# Mutating a minibinder against a DUF1795 protein

The target was a DUF1795 domain-containing protein from Rhodospirillales.

Target sequence: MNGEHSHSDNGRGDDSDGRIIGWNDTVRFRLPSGWAAEVEEHEGQPVATFRPPPPAGGTLRLVTDRVTPKPEAGGVAATLREMALRFVRPQDQRAGDRTVETRADGALVAQAVMMTDEDGRAETHYLWLVGAERDGQAAVAMFSYALPAILDGDESCAAMLGRIDAAIQTAELL

Starting minibinder: SRFFRAALILFRLLILLAMSDMDPDEIAAAIERTQAIMSGEAEFESDEDDEREIERLMRVLRRALEARERRRERLRQ

All structures and outcomes here were computed rather than measured, with each mutation's effect inferred from how a structure prediction model rated the interface.

## S39T

The first variant, S39T in the binder's second helix, made no appreciable difference to the prediction. Serine had rested against target D92 and made a backbone hydrogen bond to target R94. Threonine, larger by a methyl group, leaned on target M114 instead. The exchange appeared to be even, and the starting design remained the current lead.

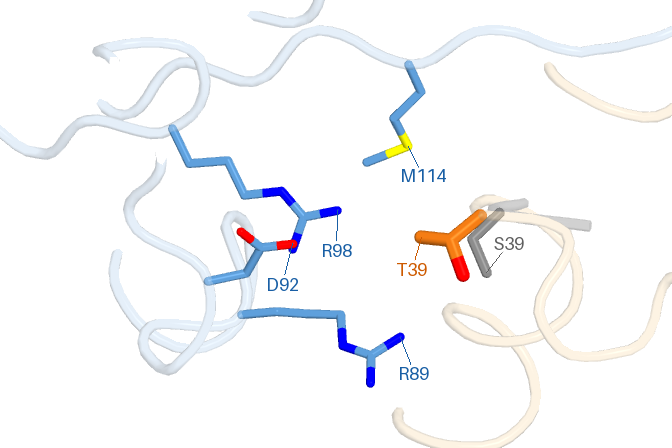
S39T beside target R89, D92, R98 and M114, with the old side chain in gray, the new one in orange and target residues in blue. Dashes in these pictures mark polar contacts in a single prediction; a bond that most other predictions lack is treated as absent in the text.

## S20Q

S20Q, in the loop after the binder's first helix, was predicted to be neutral. Glutamine kept the backbone hydrogen bond to target K70 and added packing against it, while binder A18 lost its own backbone bond to that lysine. The mutation was not kept.

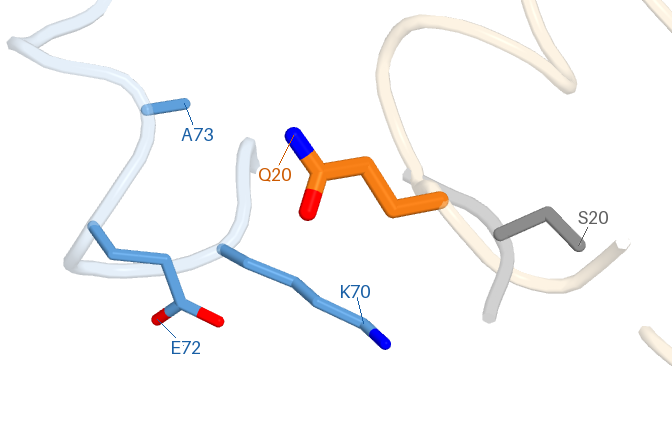
S20Q with target K70, E72 and A73.

## E41D

Shortening a binder loop residue with E41D left the prediction about level. Glutamate had been close to target D92, another negative charge, whereas aspartate only grazed target R94. Separating like charges can help, but this pairing may have cost little to begin with.

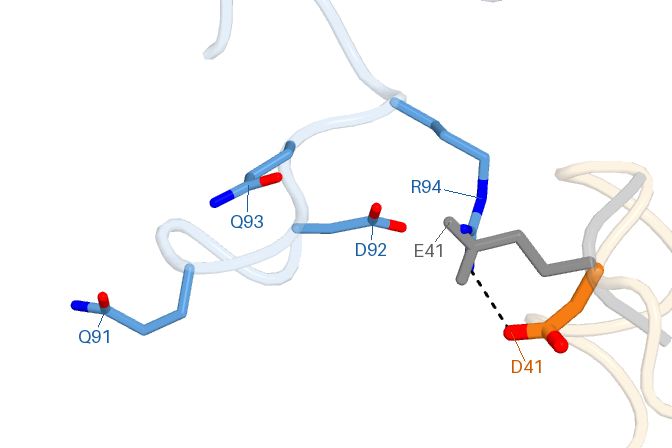
E41D near target Q91, D92, Q93 and R94.

## F11G

F11G, in the middle of the binder's first helix, caused a large predicted loss. The phenylalanine ring had covered a mostly hydrophobic patch formed by target V63, T64, D65, L129, V140 and M142. Glycine retained only a faint touch with M142.

The damage spread along the helix, as binder A7, L10 and L14 lost contact with target M142, F87 and M83, respectively. Removing the side chain probably left a hollow in the interface, and glycine's flexibility may also have loosened the helix. The variant was discarded.

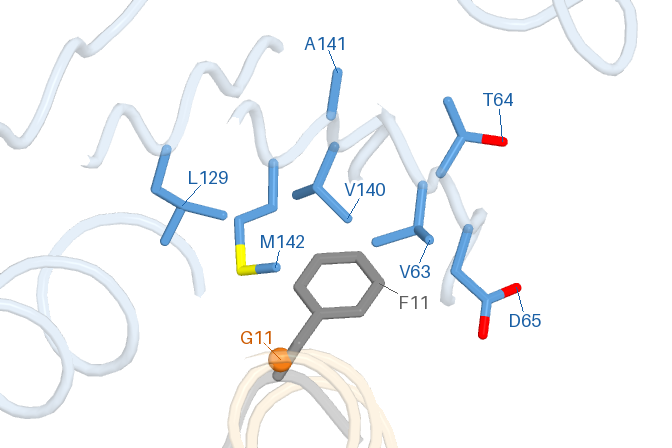
F11G among target V63, T64, D65, L129, V140 and M142.

## R33L

Neither a predicted gain nor a loss came from R33L in the binder's second helix. Neither arginine nor leucine engaged the target consistently, which likely explains why so different a side chain was tolerated. Elsewhere, binder E55 came near the similarly charged target E43 without evident cost.

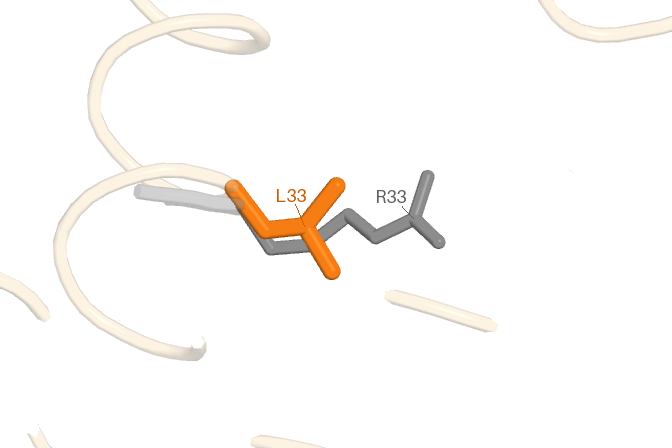
R33L, with no target residue close enough to be drawn.

## F11I

With F11I, the prediction stayed close to that of the current lead. Isoleucine gave up most of the ring's contacts, but held on to target M142 and reached target F87. Binder R2, R5 and R71 picked up contacts with target E118, E43 and K70, respectively, while binder R68 lost its salt bridge to target D65.

Set beside glycine, this suggested that a smaller hydrophobic side chain could fill enough of the space. The current lead nevertheless kept its phenylalanine.

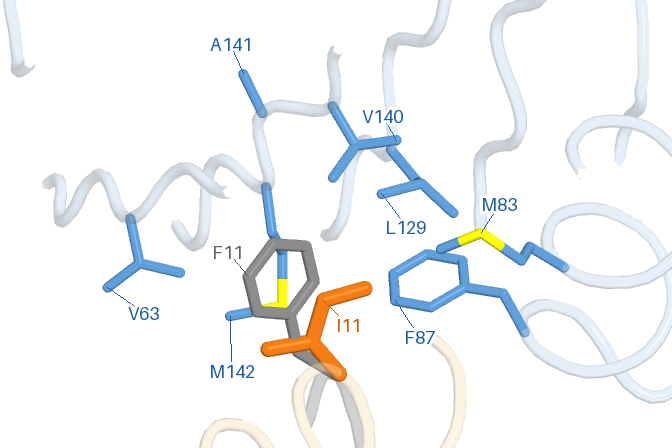
F11I with target V63, M83, F87, L129, V140 and M142.

## L14Q

L14Q put a polar side chain on the binder's first helix, with little predicted effect. Leucine had lain against target M83, R86 and F87, and glutamine held M83 and R86. Binder L17 let go of target R86, but binder I15 reached target V140, and target R89 gained a backbone hydrogen bond with binder Q35 and a salt bridge with binder E41. These additions may have offset the lost packing.

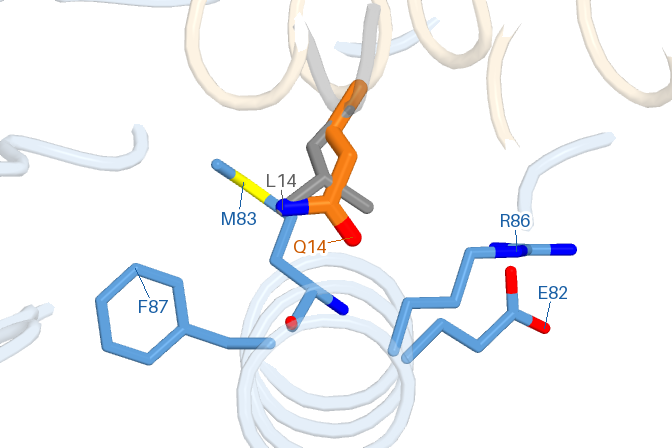
L14Q beside target E82, M83, R86 and F87.

## M19Q

The prediction hardly moved for M19Q, at the end of the binder's first helix. Glutamine is similar in length to methionine and met target V67 as methionine had. Binder R2 gained packing with target E118, and binder S20 lost its backbone hydrogen bond to target K70.

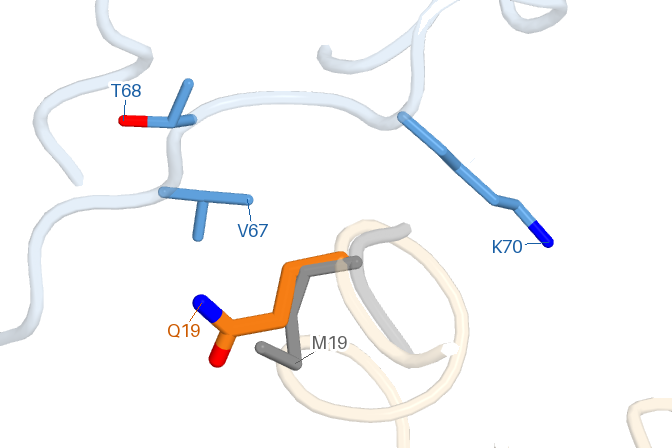
M19Q near target V67, T68 and K70.

## F11V

F11V came out roughly even with the current lead. Like isoleucine, valine traded the ring's broad footprint for contacts with target F87 and M142, and binder I15 took over the contact with target V140. Taken together, the substitutions at binder position 11 suggested that it needed some hydrophobic bulk, though not necessarily an aromatic ring.

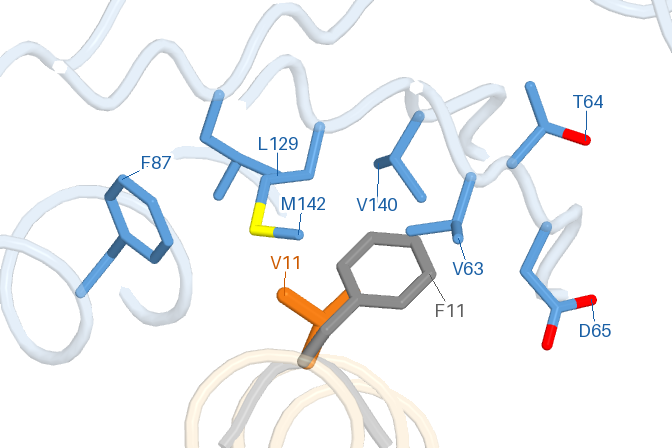
F11V among target V63, F87, L129, V140 and M142.

## L17M

Swapping one hydrophobic residue for another, L17M in the binder's first helix was neutral in the prediction. Methionine preserved the packing against target R86, although the backbone hydrogen bond to target K70 disappeared. That bond seemed dispensable, and the starting design was still the current lead.

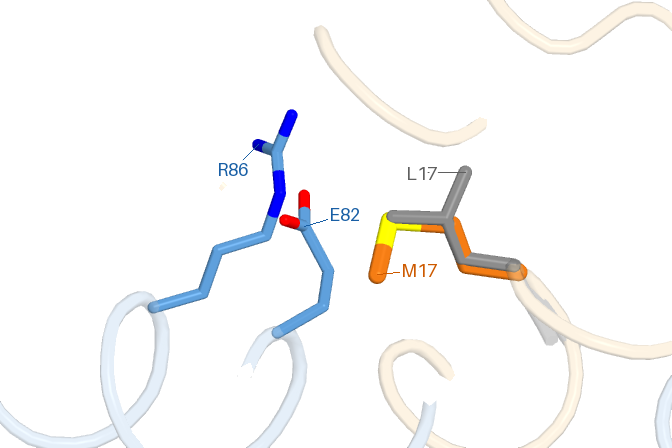
L17M with target E82 and R86.

## M58E

M58E, in the binder's third helix, produced a predicted gain and became the current lead. The local contacts did not explain it. Methionine had rested against target E43, and glutamate stayed there, placing negative charges side by side where they would normally repel.

Farther away, binder I15 met target V140, binder Q35 hydrogen-bonded to the backbone of target F87, and binder E41 formed a salt bridge with target R89. The bridge between binder R68 and target D65 was lost. A small change in how the binder sat may have been responsible, though similar contacts had appeared with L14Q to no benefit.

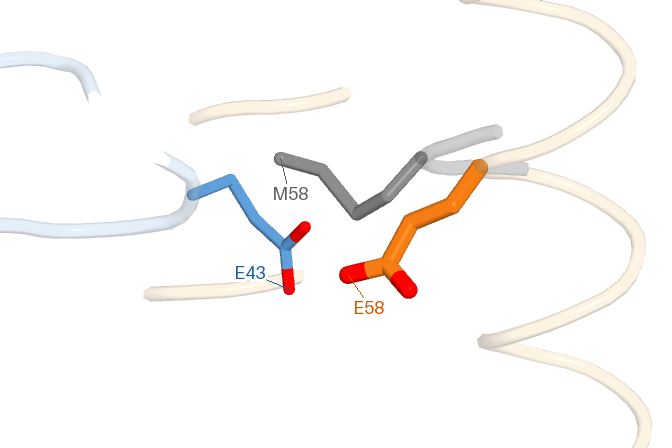
M58E beside target E43.

## D47H

Added on top of M58E, D47H left the prediction essentially unchanged. The aspartate, in the binder's third helix, had been near the negative charge of target D119, which histidine only brushed. Binder R62 and R68 formed salt bridges with target E43 and D65, respectively, and binder L17 made a backbone hydrogen bond to target K70. In exchange, binder I15 left target V140 and binder R71 left target K70. With no net benefit, the mutation was dropped.

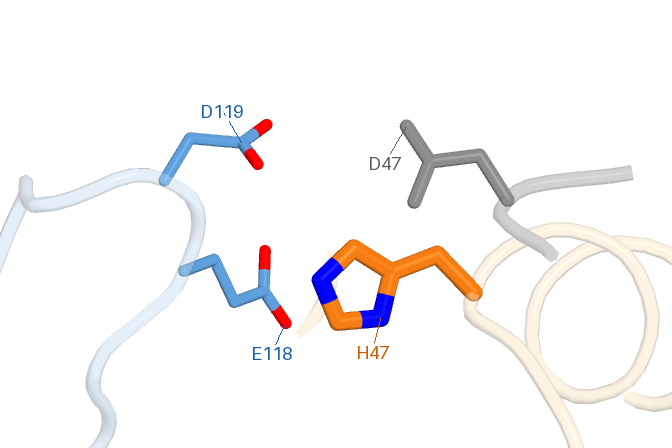
D47H near target E118 and D119.

## S20T

S20T brought no clear predicted change. Threonine maintained the binder loop's backbone hydrogen bond to target K70, as glutamine had, consistent with a bond that depends little on the side chain. Binder I15 shifted from target V140 to M83, and binder A18 met target V67. Target K70 gained a backbone bond with binder L17 but lost its contact with binder R71.

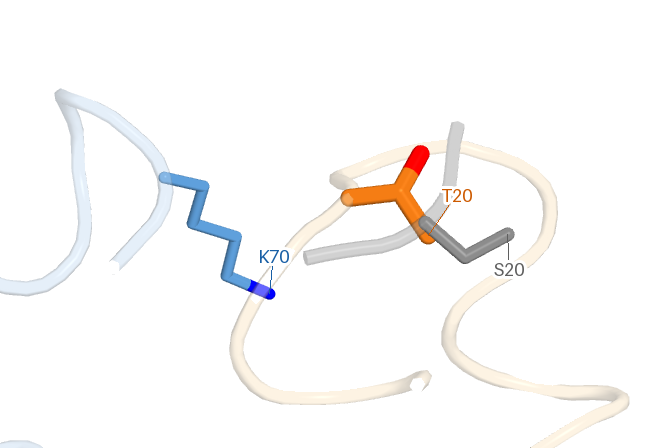
S20T beside target K70.

## S39A

Removing a hydroxyl group with S39A made a variant on a par with the current lead. In that lead, binder S39 only skimmed target R89, R94 and M114, and alanine kept just a light touch on R89. Since threonine had also been tolerated, the serine side chain probably contributed little.

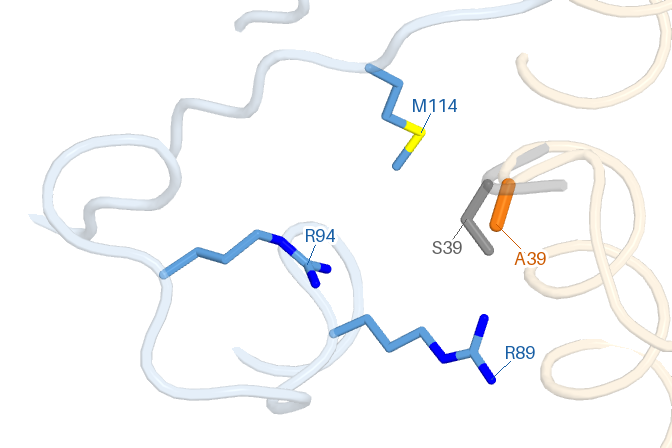
S39A with target R89, R94 and M114.

## D50K

A predicted gain followed from D50K, a charge reversal in the binder's third helix. Aspartate had made no lasting contact with the target, whereas lysine formed a salt bridge with target E118. No other contacts were gained or lost.

Target E118 and D119 make this part of the surface acidic, so a long, positive side chain probably suited it in both reach and charge. The current lead became M58E+D50K.

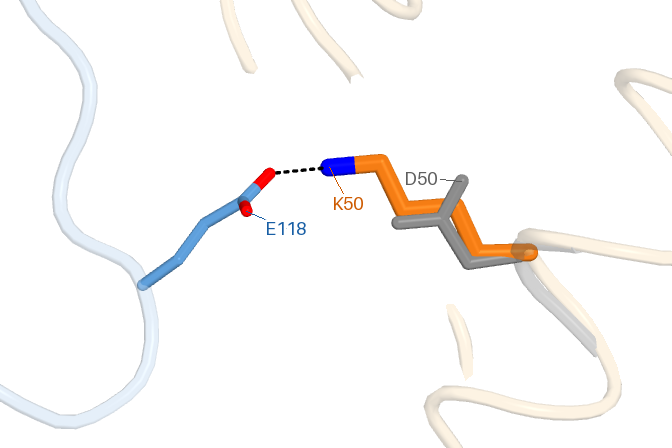
D50K beside target E118.

## A18I

Enlarging a residue near the end of the binder's first helix with A18I led to a predicted loss. Alanine had sat close enough for its backbone to hydrogen-bond with that of target K70. Isoleucine lost this bond and pressed against target T79 and M83. Binder I15 also left target V140, although binder F11 reached target M83, and binder R2 and R62 formed salt bridges with target D119 and E43, respectively.

The same backbone bond had vanished harmlessly with S20Q, so its loss alone was an unlikely cause. The branched side chain may instead have nudged the helix out of its preferred position. Alanine was retained.

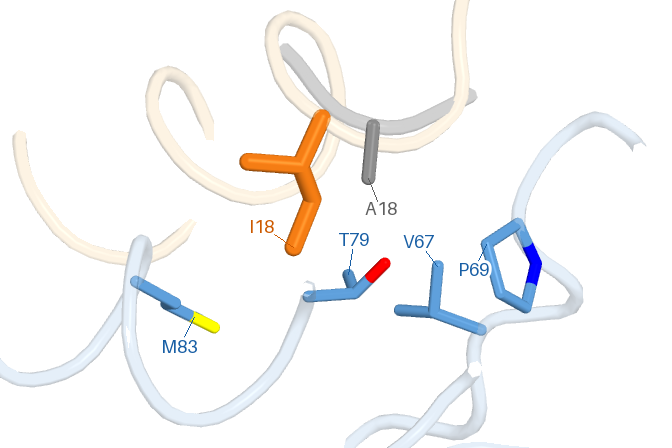
A18I among target V67, P69, T79 and M83.

## R71I

R71I, late in the binder's third helix, resulted in a predicted loss and was not carried forward. Arginine had lain alongside target K70, plausibly through the hydrocarbon portions of these long side chains, and the shorter isoleucine found no regular partner. Binder S20 also lost its backbone hydrogen bond to target K70, while binder R62 gained a salt bridge to target E43.

Each of those K70 contacts had been lost separately in a neutral variant. Losing them together may have loosened this edge of the interface.

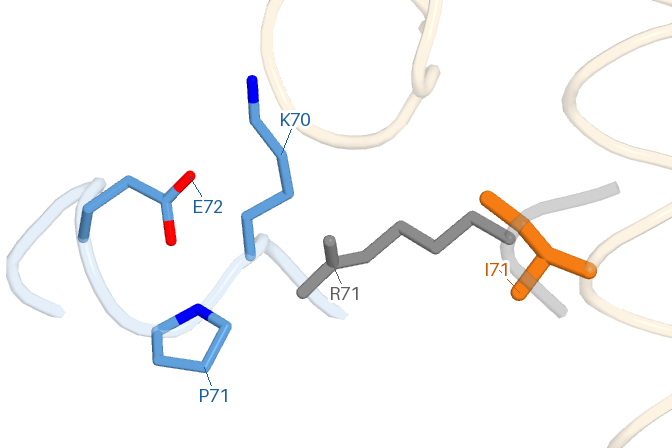
R71I near target K70, P71 and E72.

## M58E+D50K

The best design overall carried M58E+D50K. It showed a large predicted gain over the start, and its interface was modelled with confidence.

Final sequence: SRFFRAALILFRLLILLAMSDMDPDEIAAAIERTQAIMSGEAEFESDEDKEREIERLERVLRRALEARERRRERLRQ

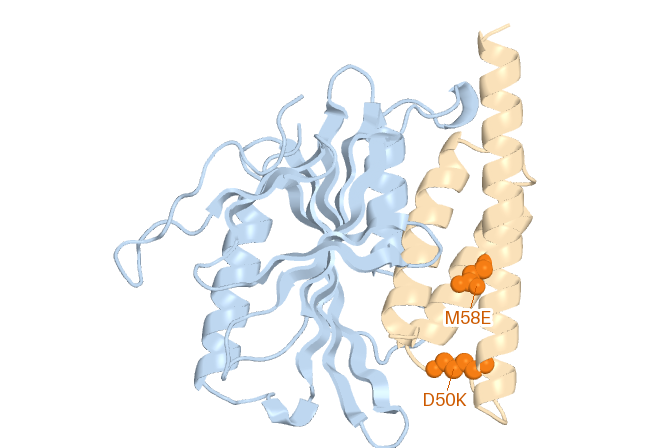
The whole final complex, with the target in pale blue, the binder in pale orange and the M58E and D50K side chains as orange spheres.

## What this target wants from a binder

The predictions favored a hydrophobic first helix as the core of the interface. Binder F11 covered the patch around target V63, L129, V140 and M142, where isoleucine and valine served about as well and glycine did not. Binder F3 lay against target M114, T116, H125 and L127, and binder F4 against target H42, V47, R61 and S144, though neither was varied. Binder A7, L8, L10, L14 and I15 filled out this face, and glutamine was tolerated at binder positions 14 and 19.

Around target K70, the predictions preferred a small alanine at binder position 18 and a long arginine at 71. They also favored lysine at binder position 50, within reach of target E118, and glutamate over methionine at binder position 58, for reasons the contacts left unclear. The substitutions at binder positions 20, 33, 39, 41 and 47 mattered little.

The changes to avoid, on these predictions, were stripping the side chain from binder position 11 and placing isoleucine at 18 or 71. An extra salt bridge did not guarantee a predicted gain, nor did separating like charges, so each was best judged along with what moved elsewhere in the interface.